User: The target is a DJ-1/PfpI domain-containing protein from Sordariomycetes.

Target sequence: MASSPALPKKLRIAVLMEAVQATDIMGIDILNGLRNPPPEMADGLAALGPAMAEVGATLAKYQDDMIDIEWFYVASSLEPAHFFLSFKWLPNCTYETCPRDLDIVILGGNMPTWRPAEADRFIKEAFPKTRFWLTTCTGSVWLASAGVLDGKQATTNRAFRPVAKLLHPNVEWVDQRWVVQEKLWEGEGGTGEVWLAAGAIAGFDMIAQFCLQKFNPDHLRDLSFMGLDYYPERAMGQYYEQ

Starting minibinder: DEKKTLRTDFGEIILSKTAYDFLKENRKTLDAADPNFIDILQKNGVTDPEDIAKVAFVAFKQKQYGMRLEFD

The two are predicted to dock like this:
């Protein structure tokens, strides 16, 4: 089946990270590496020396590939929220106010049976209207709890997969570092996809592969991956076994 | 079944008394990755899938982070 058309240059992306392990959503930095830099930053690089001038030239090389992102950092309220056993962060919208017709939703893992009623409603309403969904760890169990994965293959944190099978027997839980499944999408001209990763590092590798499929891979390698010191060809890949 | 509140670094987790007591007695040896994990819980009377998921979460996070548990 042909892949979906390229994503628009202006993306609207929600991150559901309330009580989430912070490493589960670190793949957002891959996407940020593709953004237009502030003009003052780009103009000032040459003044910092030859290595930074080379970065400026690389930015100019990919000027037509640059994206803009409107981020939605979603929680139950606008009060400071927590990562799991970690620092607070400032939400910029709530599950009730977050748009449902997004380009991407990124969802990390928390306690699988805990979810605010408003988060569950958001997922049910947004799933058919948002084209791409990327989950890490037990984030896939949140989706399963909303009923949107019935009849699909999925995965989750390896230690949690037997419990996921018990909680959601209508989902086919497989032992892979990530799974990709097509989904219905109400938007025009294509299908949606849901990408579901096991652990945090599998989630990072998965988001890197999503980006390699949806954006210019040379842009990713020269700027985003370079800045992260990330080498996708040296990552483990989609499967635990060779 | 009577409900009990387990306090953790993550927050409060509401469990049946059976699941709560099981955790209190077994928390140091419990392993969510054990292939027999669900069998062990069910044989000890922890049969509600929601309770099993909560116990598994606690067991996993204790191993990963050393999450503190406070029993009344």
């Amino acid at each position: 089946m042909a892949s979906s058309p390229a994503l628009p240059k202006k993306l609207r992306i929600a991150v559901l990270m309330e009580a989430v392990q912070a490493t589960d959503i670190m793949g957002i930095d891959i996407l940020n590496g593709l953004r237009n830099p502030p003009p003052e930053m780009a103009d000032g690089l040459a003044a910092l020396g030859p290595a930074m001038a080379e970065v400026g030239a690389t930015l100019a090389k990919y000027q037509d590939d640059m994206i803009d992102i409107e981020w939605f950092y979603v929680a139950s309220s606008l009060e400071p929220a927590h990562f799991f056993l970690s620092f607070k962060w400032l939400p910029n919208c709530t599950y009730e106010t977050c748009p449902r017709d997004l380009d991407i939703v990124i969802l990390g893992g928390n306690m699988p049976t805990w979810r605010p009623a408003e988060a569950d409603r958001f997922i049910k309403e947004a799933f058919p209207k948002t084209r791409f969904w990327l989950t890490t760890c037990t984030g896939s169990v949140w989706l399963a709890s909303a009923g949107v994965l019935d009849g699909k293959q999925a995965t989750t944190n390896r230690a949690f997969r037997p419990v996921a099978k018990l909680l959601h027997p209508n989902v086919e839980w497989v032992d892979q570092r990530w799974v990709v499944q097509e989904k219905l999408w109400e938007g025009e001209g294509g299908t949606g996809e849901v990408w579901l990763a096991a652990g945090a590092i599998a989630g990072f590798d998965m988001i890197a592969q999503f980006c390699l499929q949806k954006f210019n891979p040379d842009h990713l390698r020269d700027l985003s991956f370079m800045g992260l010191d990330y080498y996708p060809e040296r990552a483990m890949g989609q499967y635990y076994e060779q | 079944d009577e409900k009990k509140t387990l306090r953790t670094d993550f927050g409060e987790i509401i469990l049946s008394k059976t699941a709560y007591d099981f955790l209190k007695e077994n928390r140091k040896t419990l392993d969510a990755a054990d292939p027999n994990f669900i069998d062990i819980l069910q044989k000890n009377g922890v049969t509600d899938p929601e309770d099993i998921a909560k116990v598994a979460f606690v067991a996993f996070k204790q191993k990963q982070y050393g999450m503190r548990l406070e029993f009344d």

Model: Every structure and outcome here is predicted, and none comes from a measurement.

User: What do F10H, K54P, A56D and F60T do to the starting binder?

Model: Predicted affinity decreases. In a binder loop, His10 hydrogen-bonds to the backbone of target Ala19 but loses Met111. In binder helix 3, Pro54 only grazes target Met111 and Thr113, Thr60 loses Ala159, and Asp56 presses against Phe160 and Val163. A proline within a helix and a charge against nonpolar residues are both plausible costs.

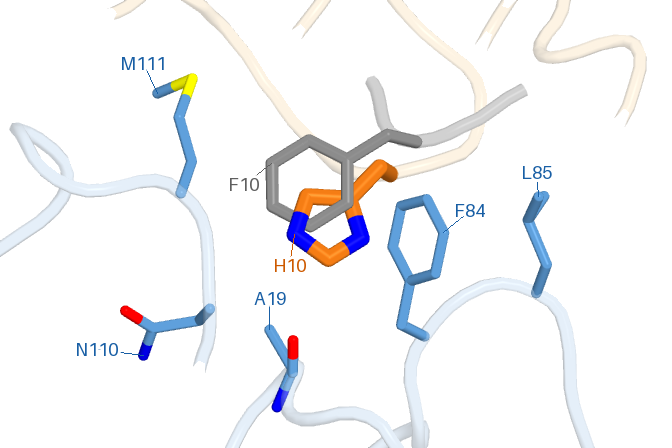
F10H, with the old side chain gray, the new one orange, and target residues including Ala19, Phe84 and Met111 blue. These views use one predicted model apiece and draw its polar contacts as dashes; the text follows the consensus of the predictions, so the two can differ.

User: What about E50Y, I52V, A53V and K61S, all in helix 3?

Model: This candidate brings a large predicted loss. In the parent, these positions meet target Thr113, Leu166, Leu167 and Phe84 respectively, and binder Lys61 also hydrogen-bonds to target Gln21. The candidate cannot be placed reliably, so the cause stays unresolved.

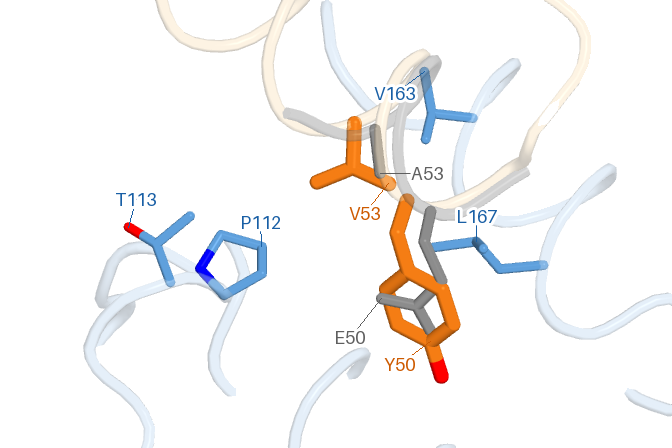
A53V and E50Y beside target Pro112, Thr113, Val163 and Leu167.

User: And F60M alone?

Model: Predicted affinity is about unchanged, so the parent stays. The flexible methionine rests against target Asn157 and Phe160, whereas the ring meets Ala159. Target Phe160 also gains contact with binder Ala53 and loses it with Phe57, suggesting an even trade.

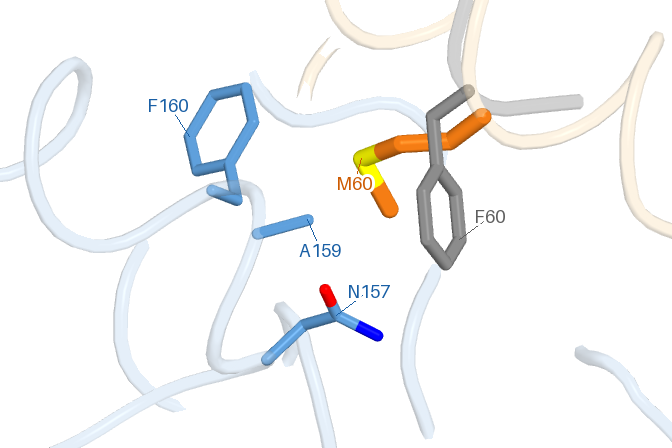
F60M beside target Asn157, Ala159 and Phe160.

User: How do F10D, P49W, E50S and F57Y fare?

Model: They are computed to be strongly unfavorable, and no dependable bound structure emerges. The parent's Phe10 and Phe57 both lie against target Phe84 and Met111, while its Pro49 and Glu50 meet target Leu166 and Thr113. Bringing a charge and a hydroxyl to the greasy patch may hurt, but no substitution is isolated.

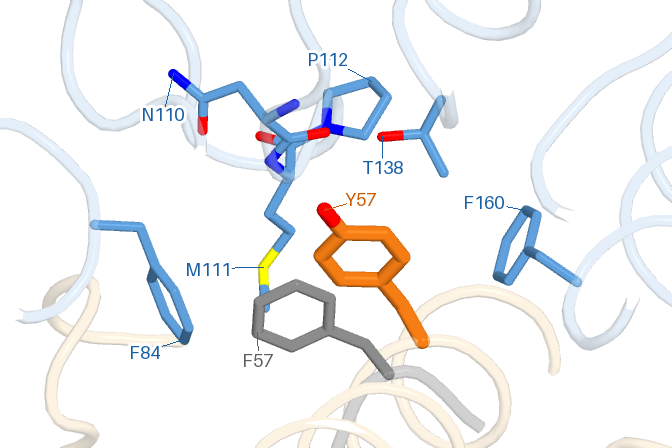
F57Y among target Phe84, Met111, Pro112 and Phe160.

User: What happens with K28R, D34H, E50N and F60M?

Model: The computed effect is roughly neutral, and the parent is kept. Binder loop positions 28 and 34 make no lasting target contact before or after. Asn50 meets target Thr113 as the glutamate does, and Met60 again shifts to target Asn157 and Phe160.

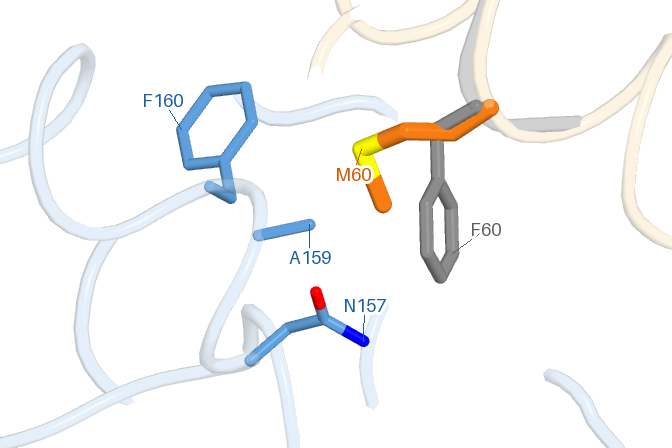
F60M with target Asn157, Ala159 and Phe160.

User: What about I52Y with Q64K?

Model: Predicted affinity decreases sharply. In the parent's helix 3, Ile52 sits against target Leu166 and Gln64 hydrogen-bonds to target Gln21. Tyrosine may be too bulky, or lysine a poorer partner, but the modelled placement is too uncertain to tell.

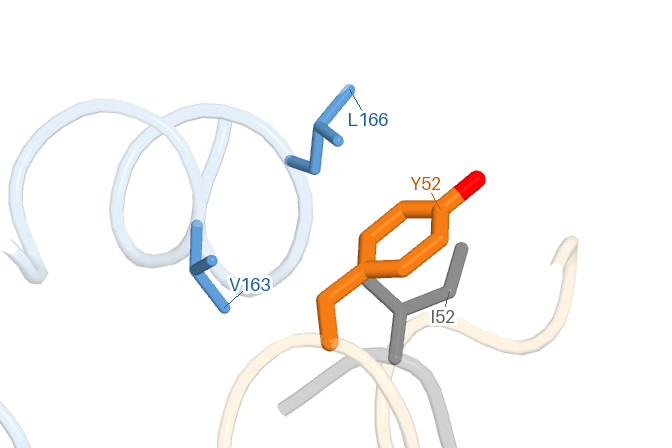
I52Y near target Val163 and Leu166.

User: And P49K by itself?

Model: It gives a predicted gain and becomes the parent. Proline and lysine both contact target Leu166 from early in binder helix 3, so the contacts do not explain the difference. Lysine's flexibility or charge might contribute.

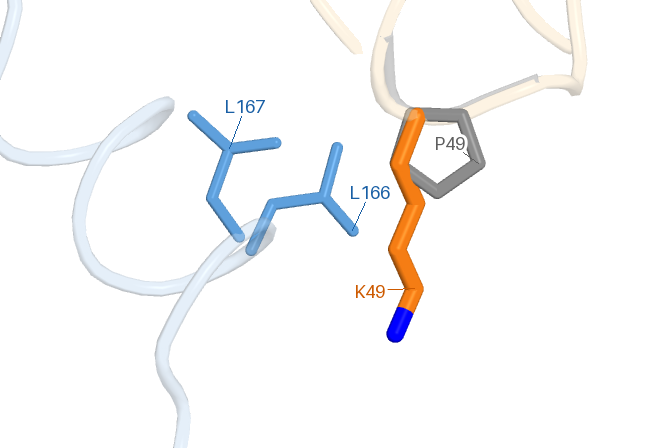
P49K beside target Leu166 and Leu167.

User: On that parent, what do F10M, I38L, F57V and F60W do?

Model: The predicted loss is large. Binder Val57 loses target Phe84 and Phe160, and Met10 gains Leu85 but gives up Ala19, Met111 and Trp114. Leu38, in binder helix 2, retreats from target Pro162 and Val163. Although binder Trp60 reaches target Cys137, Thr138 and Asn157, the lost hydrophobic packing probably counts for more.

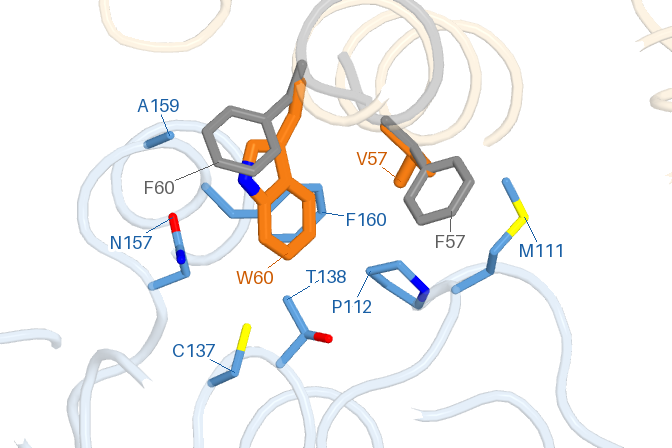
F57V and F60W with target Met111, Pro112, Cys137, Thr138, Asn157 and Phe160.

User: How about K61L and Q64A?

Model: This pair is computed to be unfavorable. Binder Leu61 keeps contact with target Phe84, while Ala64 loses a faint contact with Gln21. Neither new side chain can hydrogen-bond to that glutamine, a tentative explanation because this parent shows no steady bond from those positions either.

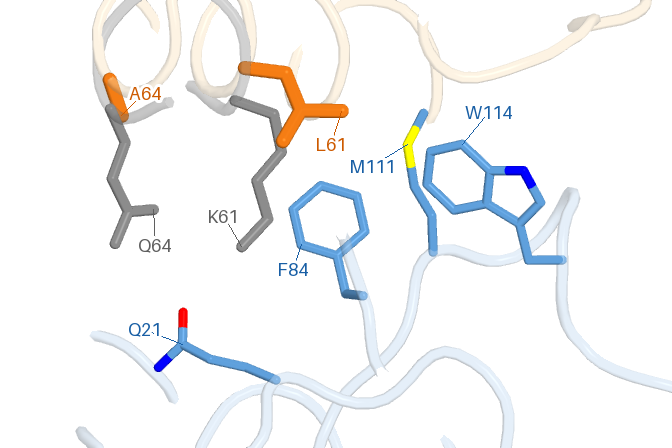
K61L and Q64A near target Gln21 and Phe84.

User: What comes of E50N, A56N, F60M and Y65F?

Model: Predicted affinity increases, and all four carry forward. Binder Asn56 settles against target Phe160 and Val163, which alanine hardly reaches. Phe65, late in helix 3, lacks tyrosine's hydrogen bond to target Gln21 but keeps the ring contacts and adds Leu85. Binder Asn50 and Met60 meet target Thr113 and Asn157 respectively. Since E50N and F60M appear in neutral candidates, positions 56 and 65 are likelier contributors, though neither is isolated.

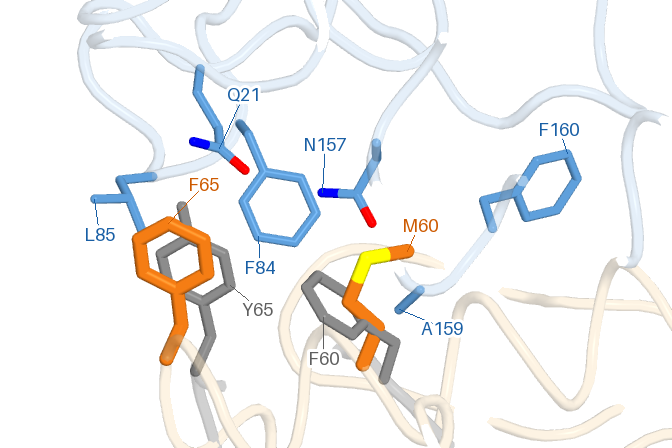
Y65F and F60M with target Gln21, Phe84, Leu85 and Asn157.

User: What about A32L, N56L, F57L and F65E?

Model: A large predicted loss follows. Binder Leu57 gains target Phe160 but loses Phe84 and Asn110, and Glu65 loses Gln21 and Leu85. The bond from binder Lys61 to target Gln21 also disappears. Leu32 and Leu56 keep the parent's contacts, which points tentatively to removal of the aromatic rings.

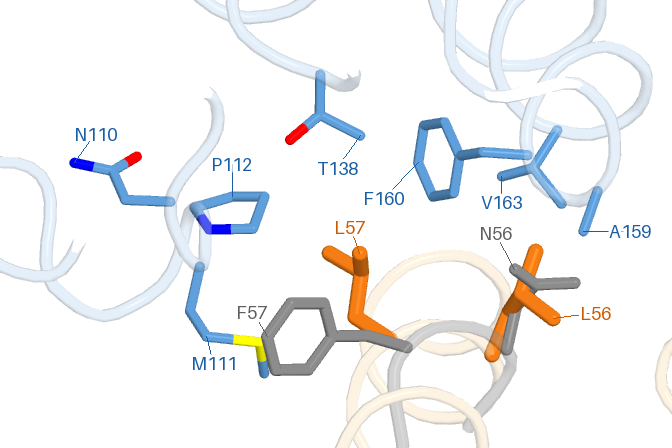
F57L and N56L among target Met111, Pro112, Phe160 and Val163.

User: And A33L with K49R?

Model: Predicted affinity decreases. Leu33, in a binder loop, sits closer against target Ala159. Binder Arg49 keeps target Leu166, hydrogen-bonds to its backbone and adds Leu167. These added contacts leave the result unexplained.

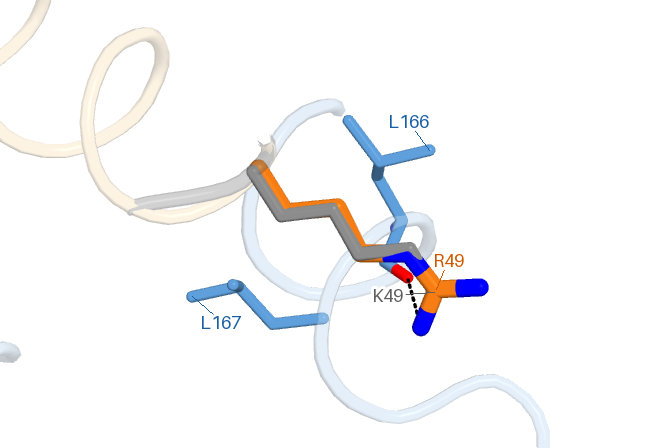
K49R beside target Leu166 and Leu167.

User: How does a candidate with A32L, I38F, N56E and F57L fare?

Model: It is computed to be highly unfavorable, with no trustworthy placement on the target. The parent's Ile38 and Asn56 share target Val163, and its Phe57 spans target Phe84, Asn110, Met111 and Pro112. Crowding at 38, charge at 56 or the missing ring at 57 could each matter.

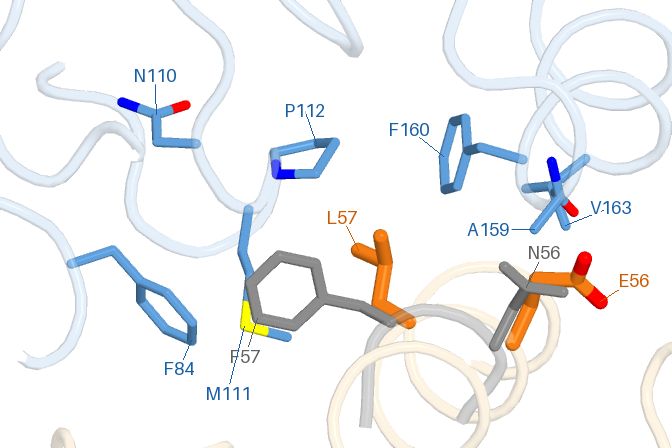
F57L and N56E with target Phe84, Met111, Pro112, Phe160 and Val163.

User: What do R7K and N56H do?

Model: They are computed to be favorable, making this candidate the parent. Binder His56 keeps target Phe160 and Val163, adds contact with Ala159 and hydrogen-bonds to its backbone, although binder Met60 loses target Asn157. Position 7, in strand 1, has no lasting target contact either way, so the likelier cause is histidine's ring, which can both pack and hydrogen-bond.

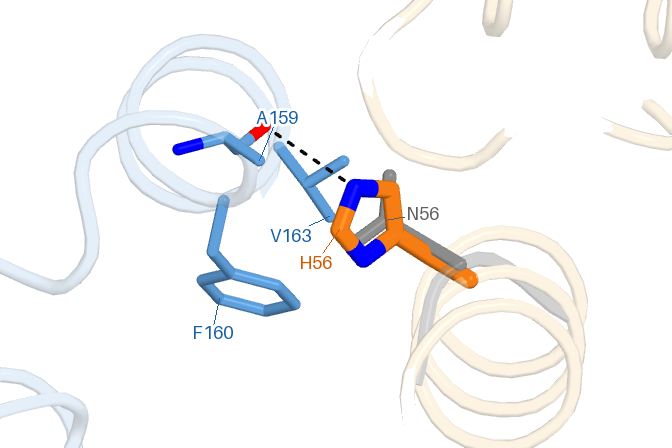
N56H beside target Ala159, Phe160 and Val163.

User: And I13D with K54Q?

Model: The result is a predicted loss. Binder Gln54 hydrogen-bonds to target Thr113, which lysine only brushes, but Asp13 in strand 2 replaces a nonpolar contact with a charge against target Met111. That mismatch may outweigh the bond. Binder Phe10, Ile52 and Phe57 also lose target Ala19, Val163 and Phe84 respectively.

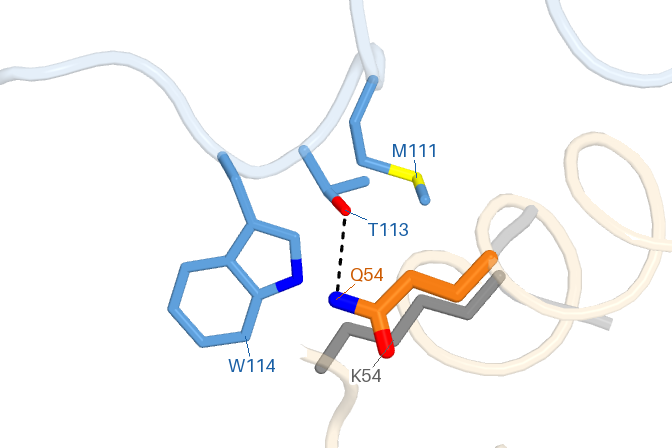
K54Q near target Met111, Thr113 and Trp114.

User: Which design is best overall?

Model: The candidate carrying R7K, P49K, E50N, A56H, F60M and Y65F relative to the start. It shows a large predicted gain over that design, and its interface is modelled with confidence.

Its sequence: DEKKTLKTDFGEIILSKTAYDFLKENRKTLDAADPNFIDILQKNGVTDKNDIAKVHFVAMKQKQFGMRLEFD

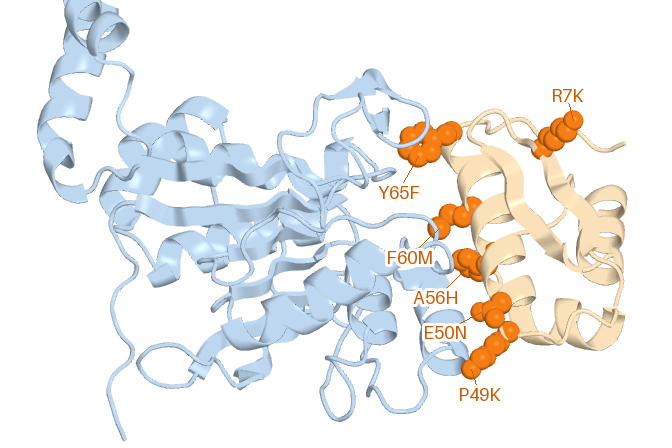
The whole final complex, with the target pale blue, the binder pale orange and side chains that differ from the start as orange spheres.

User: What does this target want from a binder?

Model: The predictions favor nonpolar cover for the patch around target Phe84 and Met111, supplied by binder Phe10, Ile13 and Phe57. Along the target's helical stretch from Ala159 to Leu167, they favor keeping the aliphatic Ile38, Ile52 and Ala53, with lysine at 49 and a side chain at 56 that packs and hydrogen-bonds, as histidine does. Around target Gln21, Phe84 and Leu85, the favored binder offers polar Lys61 and Gln64 beside hydrophobic Phe65 and Met67. Positions 50 and 60 tolerate asparagine and methionine respectively.

The predictions argue against acidic residues at binder positions 10, 13, 56 and 65, smaller side chains at 57, and proline at 54. These lessons come from combined substitutions, so each remains an inference, and extra contacts alone do not ensure higher predicted affinity.